Nanobody substitutions against a putative bacterial endonuclease

Target, a putative bacterial endonuclease: MNWVVYVLRCADDSLYTGITKDIERRIYEHNECDQKGAKYTRARRPVKLVYQEPHEDRASASQREHAIKQLSRSQKLGLVNAS

Starting nanobody, numbered sequentially along the chain: QVQLVESGGGLVQAGDSLRLSCAASGRTSSLYMMAWFRQAPGKEREFVAAIVLSRGYTYYADSVRGRFTISKDNAKNTVNLRMNSLKSEDTAIYYCAAVKSIGVTGRPEPSDFDYWGQGTQVTVSS

Here is the predicted structure of the unmutated complex.
């Protein structure tokens, strides 16, 4: 089962990066589930998926997630718009 | 290749409930998501509720959360919208919409949908 690194655009136009094995479930959780969502996105709903990329395992996904989180907003938007 | 027909609209008083139904026919087996939108006079069409047909995930606009419930009748290719505690602000034409392919990536917007019904009027008097 593949891992996914993803980026969400929040209602305040901020960007959130995460990883998951099930992107459809995770987007639902972010938007609609108070218990399983993230505090950051729960406060900034609705959120929309704007970028994703597949990874073979959690370690690869985690490494990429950390790399994306270190990007400036302009660099993240470059990644989002290139996809 | 997909037709959508809404029913169940009408005139009700504030505080009442209504149940809308949307029947899908044609090549429905590949439908991904069905949704309800509404349009009041002089306003843009706005999202109300949606359901991912295979997984059952539901999405709601904030203005209806806790009052409206979207559900699917698996046996009839029908999606229902139960509307409780209706307000005059809920007065609108309610449209059923559907889309076959994934491209919807969160809370739905009208541009996400390929198929639309003709609409059913809901009028809530005070």
């Amino acid at each position: 089962m593949n891992w996914v690194v993803y980026v969400l655009r929040c209602a305040d136009d901020s960007l959130y990066t995460g990883i998951t094995k099930d992107i459809e479930r995770r987007i639902y959780e972010h938007n609609e589930c108070d218990q399983k969502g993230a505090k950051y996105t729960r406060a900034r709903r609705p959120v929309k998926l704007v970028y994703q990329e597949p990874h073979e395992d959690r370690a690869s996904a985690s490494q990429r997630e950390h790399a994306i989180k270190q990007l400036s907003r302009s660099q993240k938007l470059g990644l989002v718009n290139a996809s | 290749q997909v037709q959508l027909v809404e029913s169940g609209g009408g005139l009700v008083q504030a505080g009442d409930s209504l149940r809308l139904s949307c029947a899908a026919s044609g090549r429905t087996s590949s439908l991904y998501m069905m949704a309800w939108f509404r349009q009041a006079p002089g306003k843009e069409r706005e999202f109300v509720a949606a359901i991912v047909l295979s997984r059952g995930y539901t999405y709601y606009a904030d203005s209806v959360r806790g009052r409206f419930t979207i559900s699917k009748d698996n046996a009839k290719n029908t999606v229902n919208l139960r509307m409780n505690s209706l307000k005059s602000e809920d007065t609108a034409i309610y449209y059923c919409a559907a889309v076959k392919s994934i491209g919807v990536t969160g809370r739905p917007e009208p541009s996400d949908f390929d198929y639309w019904g003709q609409g059913t009027q809901v009028t809530v008097s005070s």

All structures and binding effects here come from a prediction model, not from laboratory measurements.

Step 1. The binder's Tyr59 goes to Asp and Gly106 to Val. Tyr59, in CDR2, rests against Tyr28, Asn31 and Glu32 on a target helix, while Gly106, in CDR3, grazes the target's Ile27, Asn31 and Val47. The model expects binding to fall sharply, and finds no reliable complex. Asp may be repelled by Glu32 and Val may be too bulky, but the effects can't be separated.

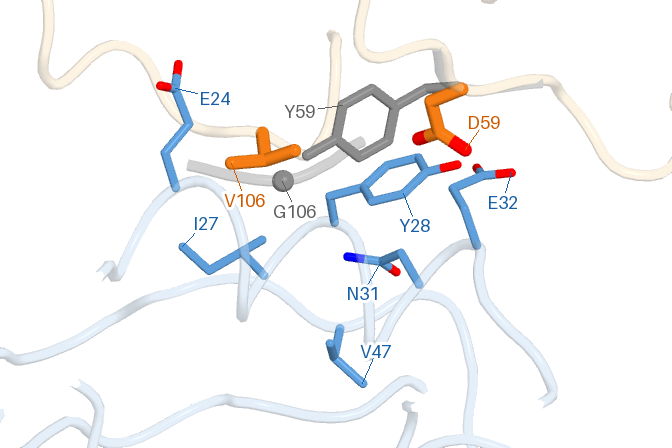
Tyr59 to Asp and Gly106 to Val, overlaid on the earlier pose near Ile27, Tyr28, Asn31, Glu32 and Val47, with old side chains gray, new ones orange and target residues blue. Throughout, dashed lines are the polar contacts of just the one model drawn; only those that persist from model to model count as bonds in the text.

Step 2. Next is Gly106 to Tyr alone, beside the target's Ile27, Asn31 and Val47. Of the two designs, the starting one is by far the better predicted binder. The variant has no dependable placement. Perhaps there is no room for a ring, or the loop needs a backbone shape that glycine adopts most easily.

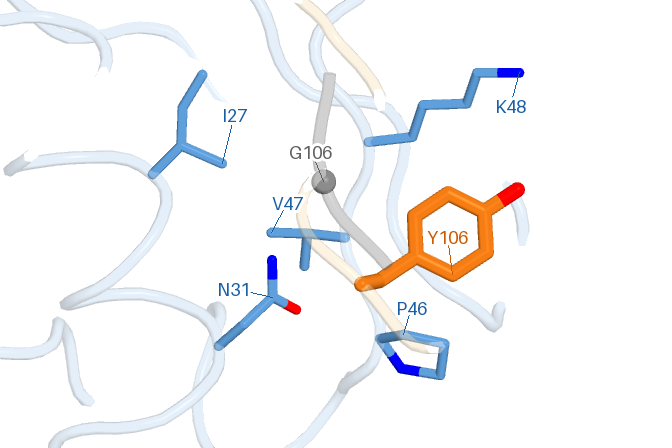
Gly106 to Tyr, with target Ile27, Asn31 and Val47.

Step 3. Tyr59 to Phe removes just the hydroxyl from the ring lying against the target's Tyr28, Asn31 and Glu32. This one is worth a look, because it severely impairs predicted binding. No convincing complex forms. The hydroxyl may suit these polar neighbours, though the starting contacts show no hydrogen bond that would explain the loss.

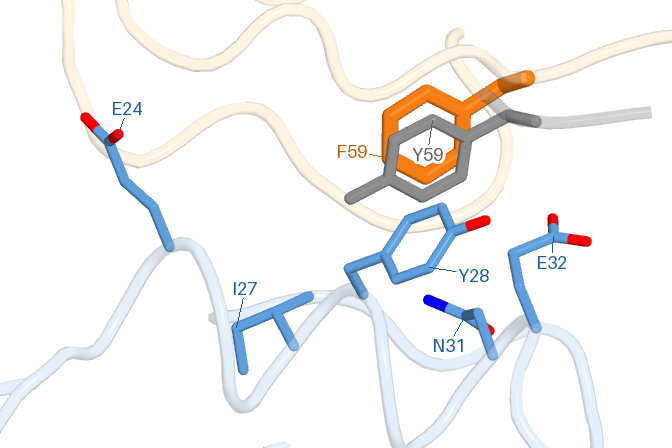
Tyr59 to Phe, with target Tyr28, Asn31 and Glu32.

Step 4. Tyr59 to Ile offers the same helix patch a branched aliphatic side chain. The model expects binding to drop steeply and cannot settle on a pose. Together with Phe, this suggests that hydrophobicity alone is not enough here.

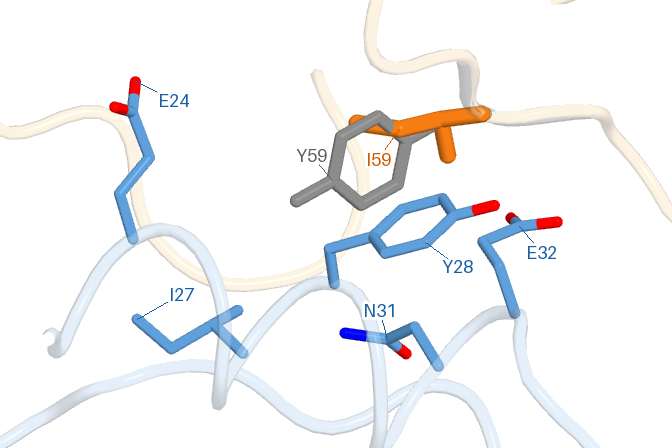
Tyr59 to Ile, overlaid on the earlier pose near target Tyr28, Asn31 and Glu32.

Step 5. CDR3 takes Thr105 to Leu and Asp112 to Glu. Thr105 leans on Leu49 in a target strand and hydrogen-bonds to it backbone to backbone, while Asp112 only brushes the target's Lys48. The variant is the better predicted binder, and becomes the running best with both substitutions. Glu112 takes over the Lys48 salt bridge from the binder's Glu109, and the binder's Arg107 gains a backbone hydrogen bond to Lys48. Leu105 loses the backbone pairing and only skims the target's Ile27, Lys48 and Leu49. Glutamate's longer reach may help, but neither substitution is tested alone.

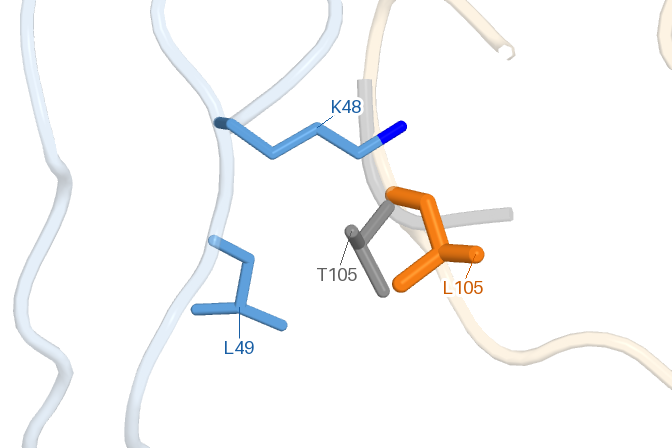
Thr105 to Leu, with target Lys48 and Leu49.

Step 6. Tyr57 to Val is paired with Gly106 to Leu. Tyr57, in CDR2, covers the target helix at Glu24, Arg25 and Tyr28, and Gly106 sits lightly by the target's Ile27, Asn31 and Val47. The pair badly weakens predicted binding, leaving no trustworthy pose. Losing the ring, crowding position 106, or both could be responsible.

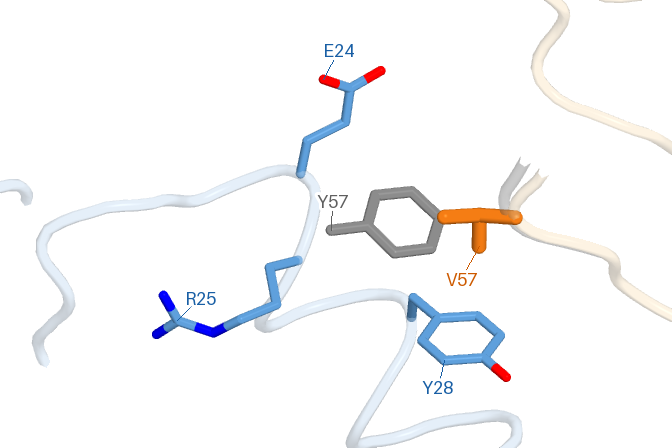
Tyr57 to Val, overlaid on the earlier pose near target Glu24, Arg25 and Tyr28.

Step 7. Now come Tyr57 to Arg and Leu105 to Glu, replacing the ring on the target helix and the leucine skimming the target's Ile27, Lys48 and Leu49. The model expects binding to fall a long way, with no reliable docking. Arg could be repelled by the target's Arg25, and Glu may be poorly suited to Ile27 and Leu49. Either might suffice.

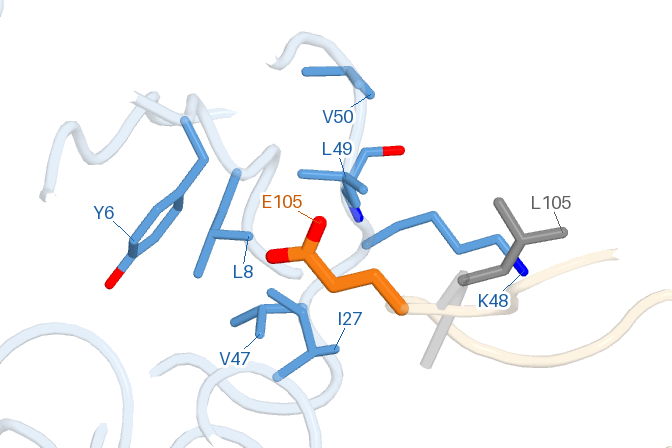
Leu105 to Glu, overlaid on the earlier pose near target Ile27, Lys48 and Leu49.

Step 8. This step combines Leu105 to Trp with Arg107 to Tyr. Leu105 has only light contacts, while Arg107 lies against the target's loop residue Pro46 and makes a backbone hydrogen bond to its Lys48. Neither the variant nor the running best is clearly the better predicted binder, so nothing is kept. Trp105 contacts the target's Ile23, Glu24 and Leu49 and restores the backbone pairing, and Tyr107 preserves the arginine's contacts. There seems to be room for both rings, without a net benefit.

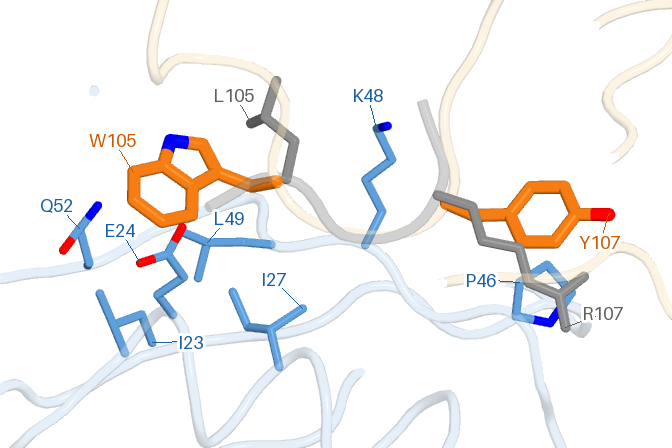
Leu105 to Trp and Arg107 to Tyr, with target Ile23, Glu24, Pro46, Lys48 and Leu49.

Step 9. Arg55 to Lys accompanies Arg107 to Tyr. Arg55, in CDR2, forms salt bridges with the target's Asp22 and Glu24, and Arg107 touches its Pro46 and Lys48. The combination impairs predicted binding. Lys55 keeps the bridges, while Tyr107 keeps Pro46 but loses the hydrogen bond. Elsewhere, binder Leu105 pairs with target Leu49, the Lys48 bridge reverts from binder Glu112 to Glu109, and binder Tyr59 loses a hydrogen bond to the target's Tyr28 backbone. Lysine may engage the acids less well than arginine's broad guanidinium group, though this pair can't establish that.

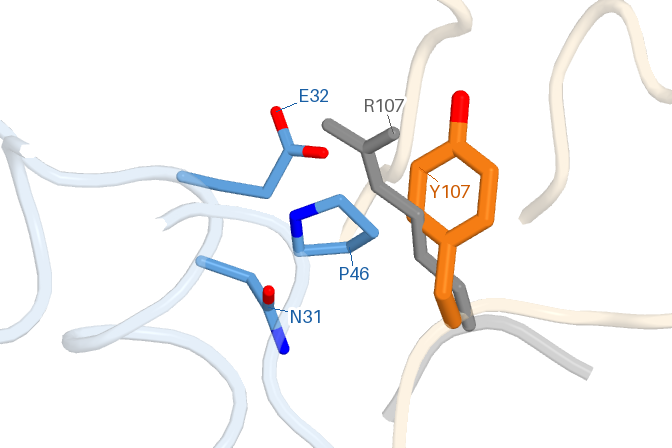
Arg107 to Tyr, with target Asn31, Glu32 and Pro46.

Step 10. Tyr57 to Phe takes the hydroxyl off the ring covering the target's Glu24, Arg25 and Tyr28. The model expects binding to rise, and Phe57 joins the running best. It touches the same residues, suggesting that the ring does the work. The binder's Val104 now meets target Lys48 and its Leu105 pairs with the Leu49 backbone, although Tyr59 loses its hydrogen bond to target Tyr28. The gain may come from this resettling.

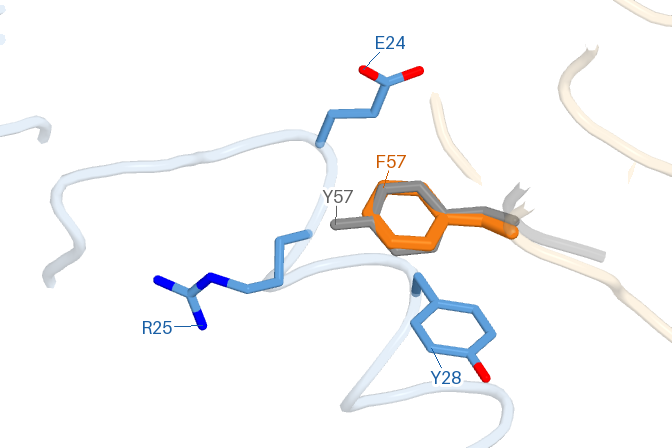
Tyr57 to Phe, with target Glu24, Arg25 and Tyr28.

Step 11. Tyr32 to Arg changes a CDR1 residue that both rests on and hydrogen-bonds to the target's Glu24. The running best is much the stronger predicted binder. Arg32 does form a salt bridge with Glu24, but that apparently can't replace tyrosine's combination of ring contact and hydrogen bond.

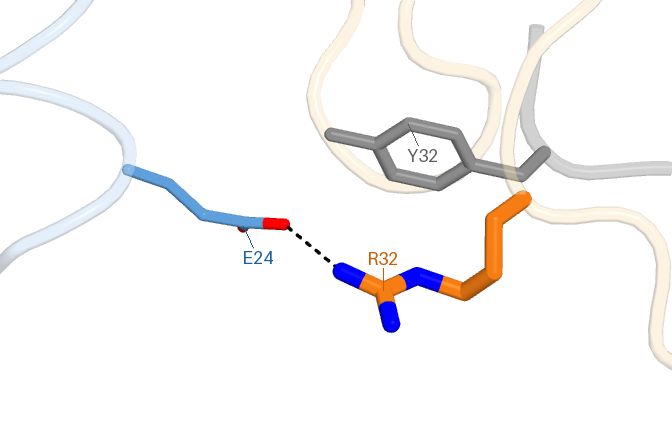
Tyr32 to Arg, with target Glu24.

Step 12. Pro110 to Ala alters a CDR3 position with no persistent target contact. It improves predicted binding and is carried into the running best. Ala110 also stays clear of the target, but the binder's Leu105 gains contact with target Glu24. Removing proline's backbone constraint may let the loop settle more favorably.

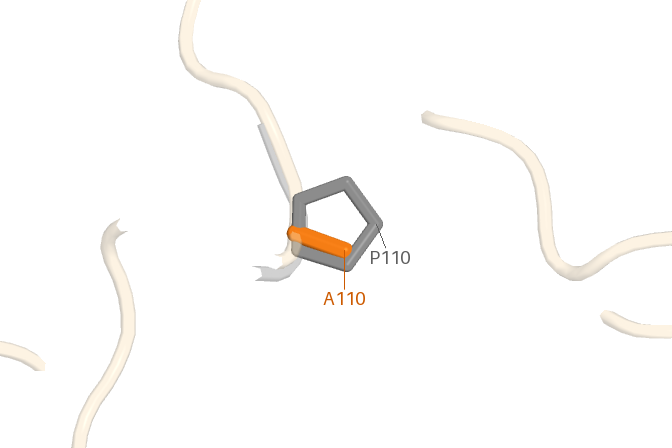
Pro110 to Ala, with no target residue close enough to draw.

Step 13. Arg55 to Asn puts a short, neutral side chain in place of the one bridging the target's Asp22 and Glu24. The model expects binding to fall heavily, and no credible pose emerges. The likely cause is the loss of both charge and reach.

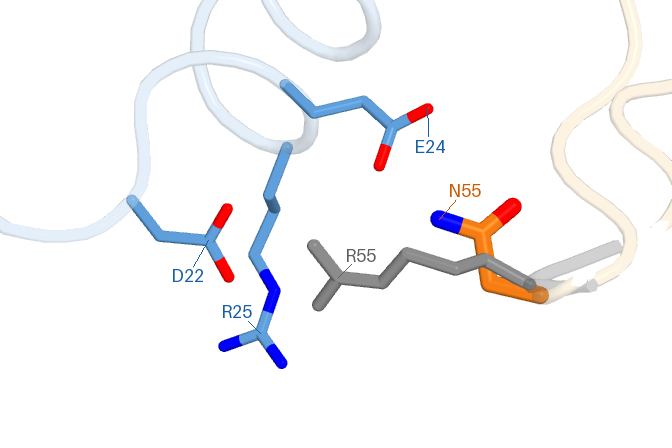
Arg55 to Asn, overlaid on the earlier pose near target Asp22 and Glu24.

Step 14. Here Arg55 to Lys comes with Leu105 to Thr. Arg55 holds the target's acidic pair, and Leu105 by now nestles against the target's Ile23, Glu24, Ile27 and Leu49, pairing with the Leu49 backbone. The running best is the better predicted binder by a wide margin, and the variant can't be placed reliably. Lys55 again appears in a setback, but the smaller, polar Thr105 could also give up useful hydrophobic contact.

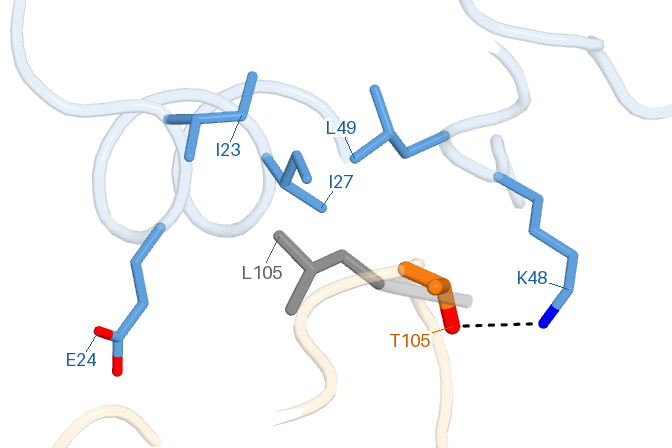
Leu105 to Thr, with target Ile23, Glu24, Ile27 and Leu49.

Step 15. Phe113 to Leu changes another CDR3 residue that has no lasting contact with the target. Predicted binding hardly moves, and the running best stands. Leu113 makes no steady contact either. The binder's Leu105 and Arg107 gain backbone hydrogen bonds to target Lys48, and its Tyr59 bonds to Tyr28 again. Meanwhile, Val104 leaves Lys48, and Leu105 loses Glu24 and the Leu49 pairing. These shifts may roughly cancel.

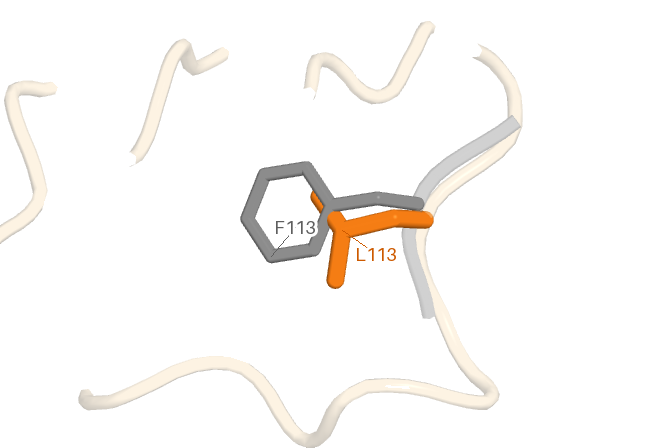
Phe113 to Leu, with no target residue close enough to draw.

Step 16. Phe57 to Trp enlarges the ring lying on the target's Glu24, Arg25 and Tyr28. The model expects binding to fall markedly. Trp57 touches the same residues, so the contacts don't explain the result. The larger indole may simply fit less well.

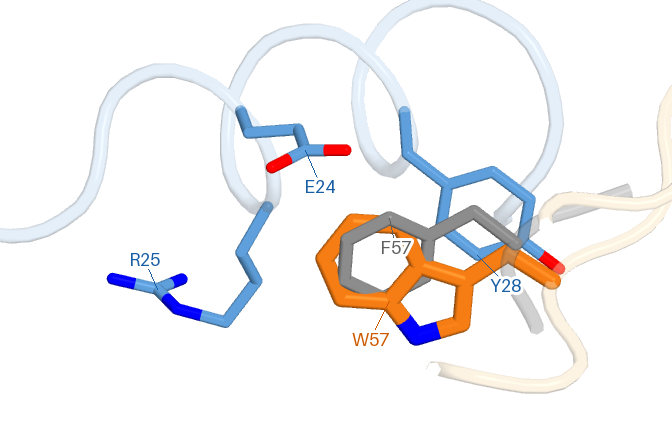
Phe57 to Trp, with target Glu24, Arg25 and Tyr28.

Step 17. CDR2 takes Val52 to Ile and Tyr59 to Ser. Val52 grazes the target's Glu24, and Tyr59 spans its Tyr28, Asn31 and Glu32. The running best is far the better predicted binder. Ile52 still only grazes Glu24, while Ser59 retains just a light touch on Glu32. The missing ring is the likelier cause, given the earlier results at 59, though Ile52 may contribute.

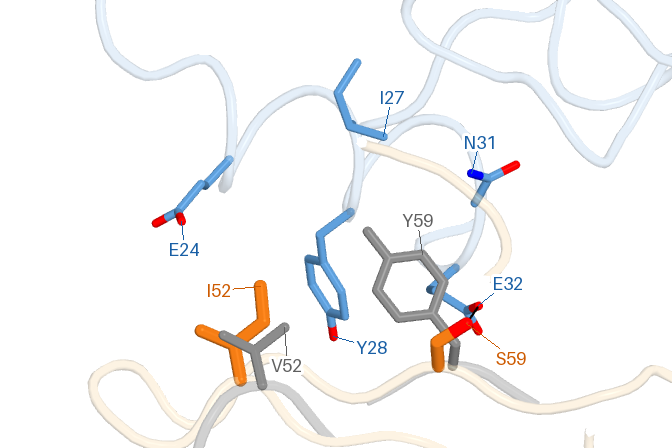
Tyr59 to Ser and Val52 to Ile, with target Glu24, Tyr28, Asn31 and Glu32.

Step 18. Arg55 to Asp reverses the charge facing the target's Asp22 and Glu24. It greatly impairs predicted binding, and no reliable complex remains. Repulsion among the acids probably adds to the loss of the salt bridges.

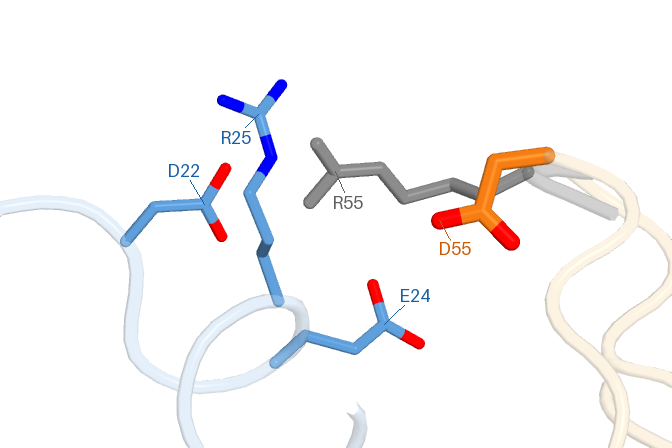
Arg55 to Asp, overlaid on the earlier pose near target Asp22 and Glu24.

The best design overall comes from step 12 and carries Tyr57 to Phe, Thr105 to Leu, Pro110 to Ala and Asp112 to Glu. It is predicted to bind far better than the start, with a confidently modelled interface.

Final sequence: QVQLVESGGGLVQAGDSLRLSCAASGRTSSLYMMAWFRQAPGKEREFVAAIVLSRGFTYYADSVRGRFTISKDNAKNTVNLRMNSLKSEDTAIYYCAAVKSIGVLGRPEASEFDYWGQGTQVTVSS

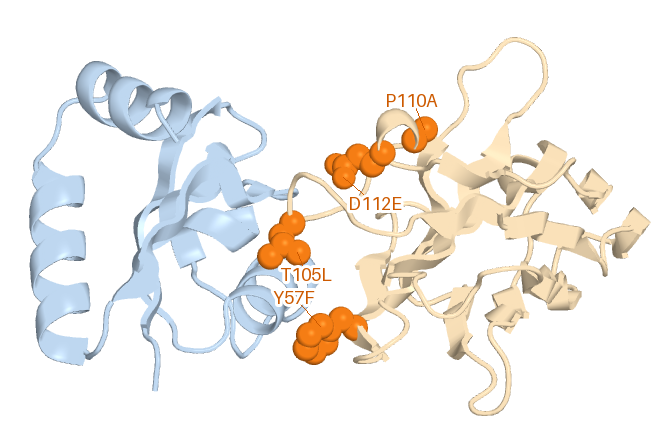
The final complex, with the target pale blue, the binder pale orange and side chains that differ from the start as orange spheres.

Along the target helix and the adjoining Asp22, the predictions favor binder Arg55 facing Asp22 and Glu24, Tyr32 on Glu24, Phe57 over Glu24, Arg25 and Tyr28, and Tyr59 across Tyr28, Asn31 and Glu32. The rings are not interchangeable: position 57 does better without a hydroxyl, while 59 does much worse. The framework's Tyr60 and Arg65, never varied, add a backbone hydrogen bond and a salt bridge to the target's Glu32.

In CDR3, the favored design has hydrophobic Leu105 between the target's helix and strand, paired with the Leu49 backbone, and Arg107 on the target's Pro46. The target's Lys48 meets binder Val104 and an acidic partner, which is Glu109 in the final model. Just off the interface, Ala is preferred to Pro at 110.

The predictions argue against replacing the binder's Tyr59, putting Arg at 32 or Trp at 57, or using a short neutral or acidic residue at 55. Gly106 is best left alone, since every variant enlarging it fares badly. Lys55, Glu105 and non-aromatic residues at 57 also look unfavorable, though they appear only in paired substitutions.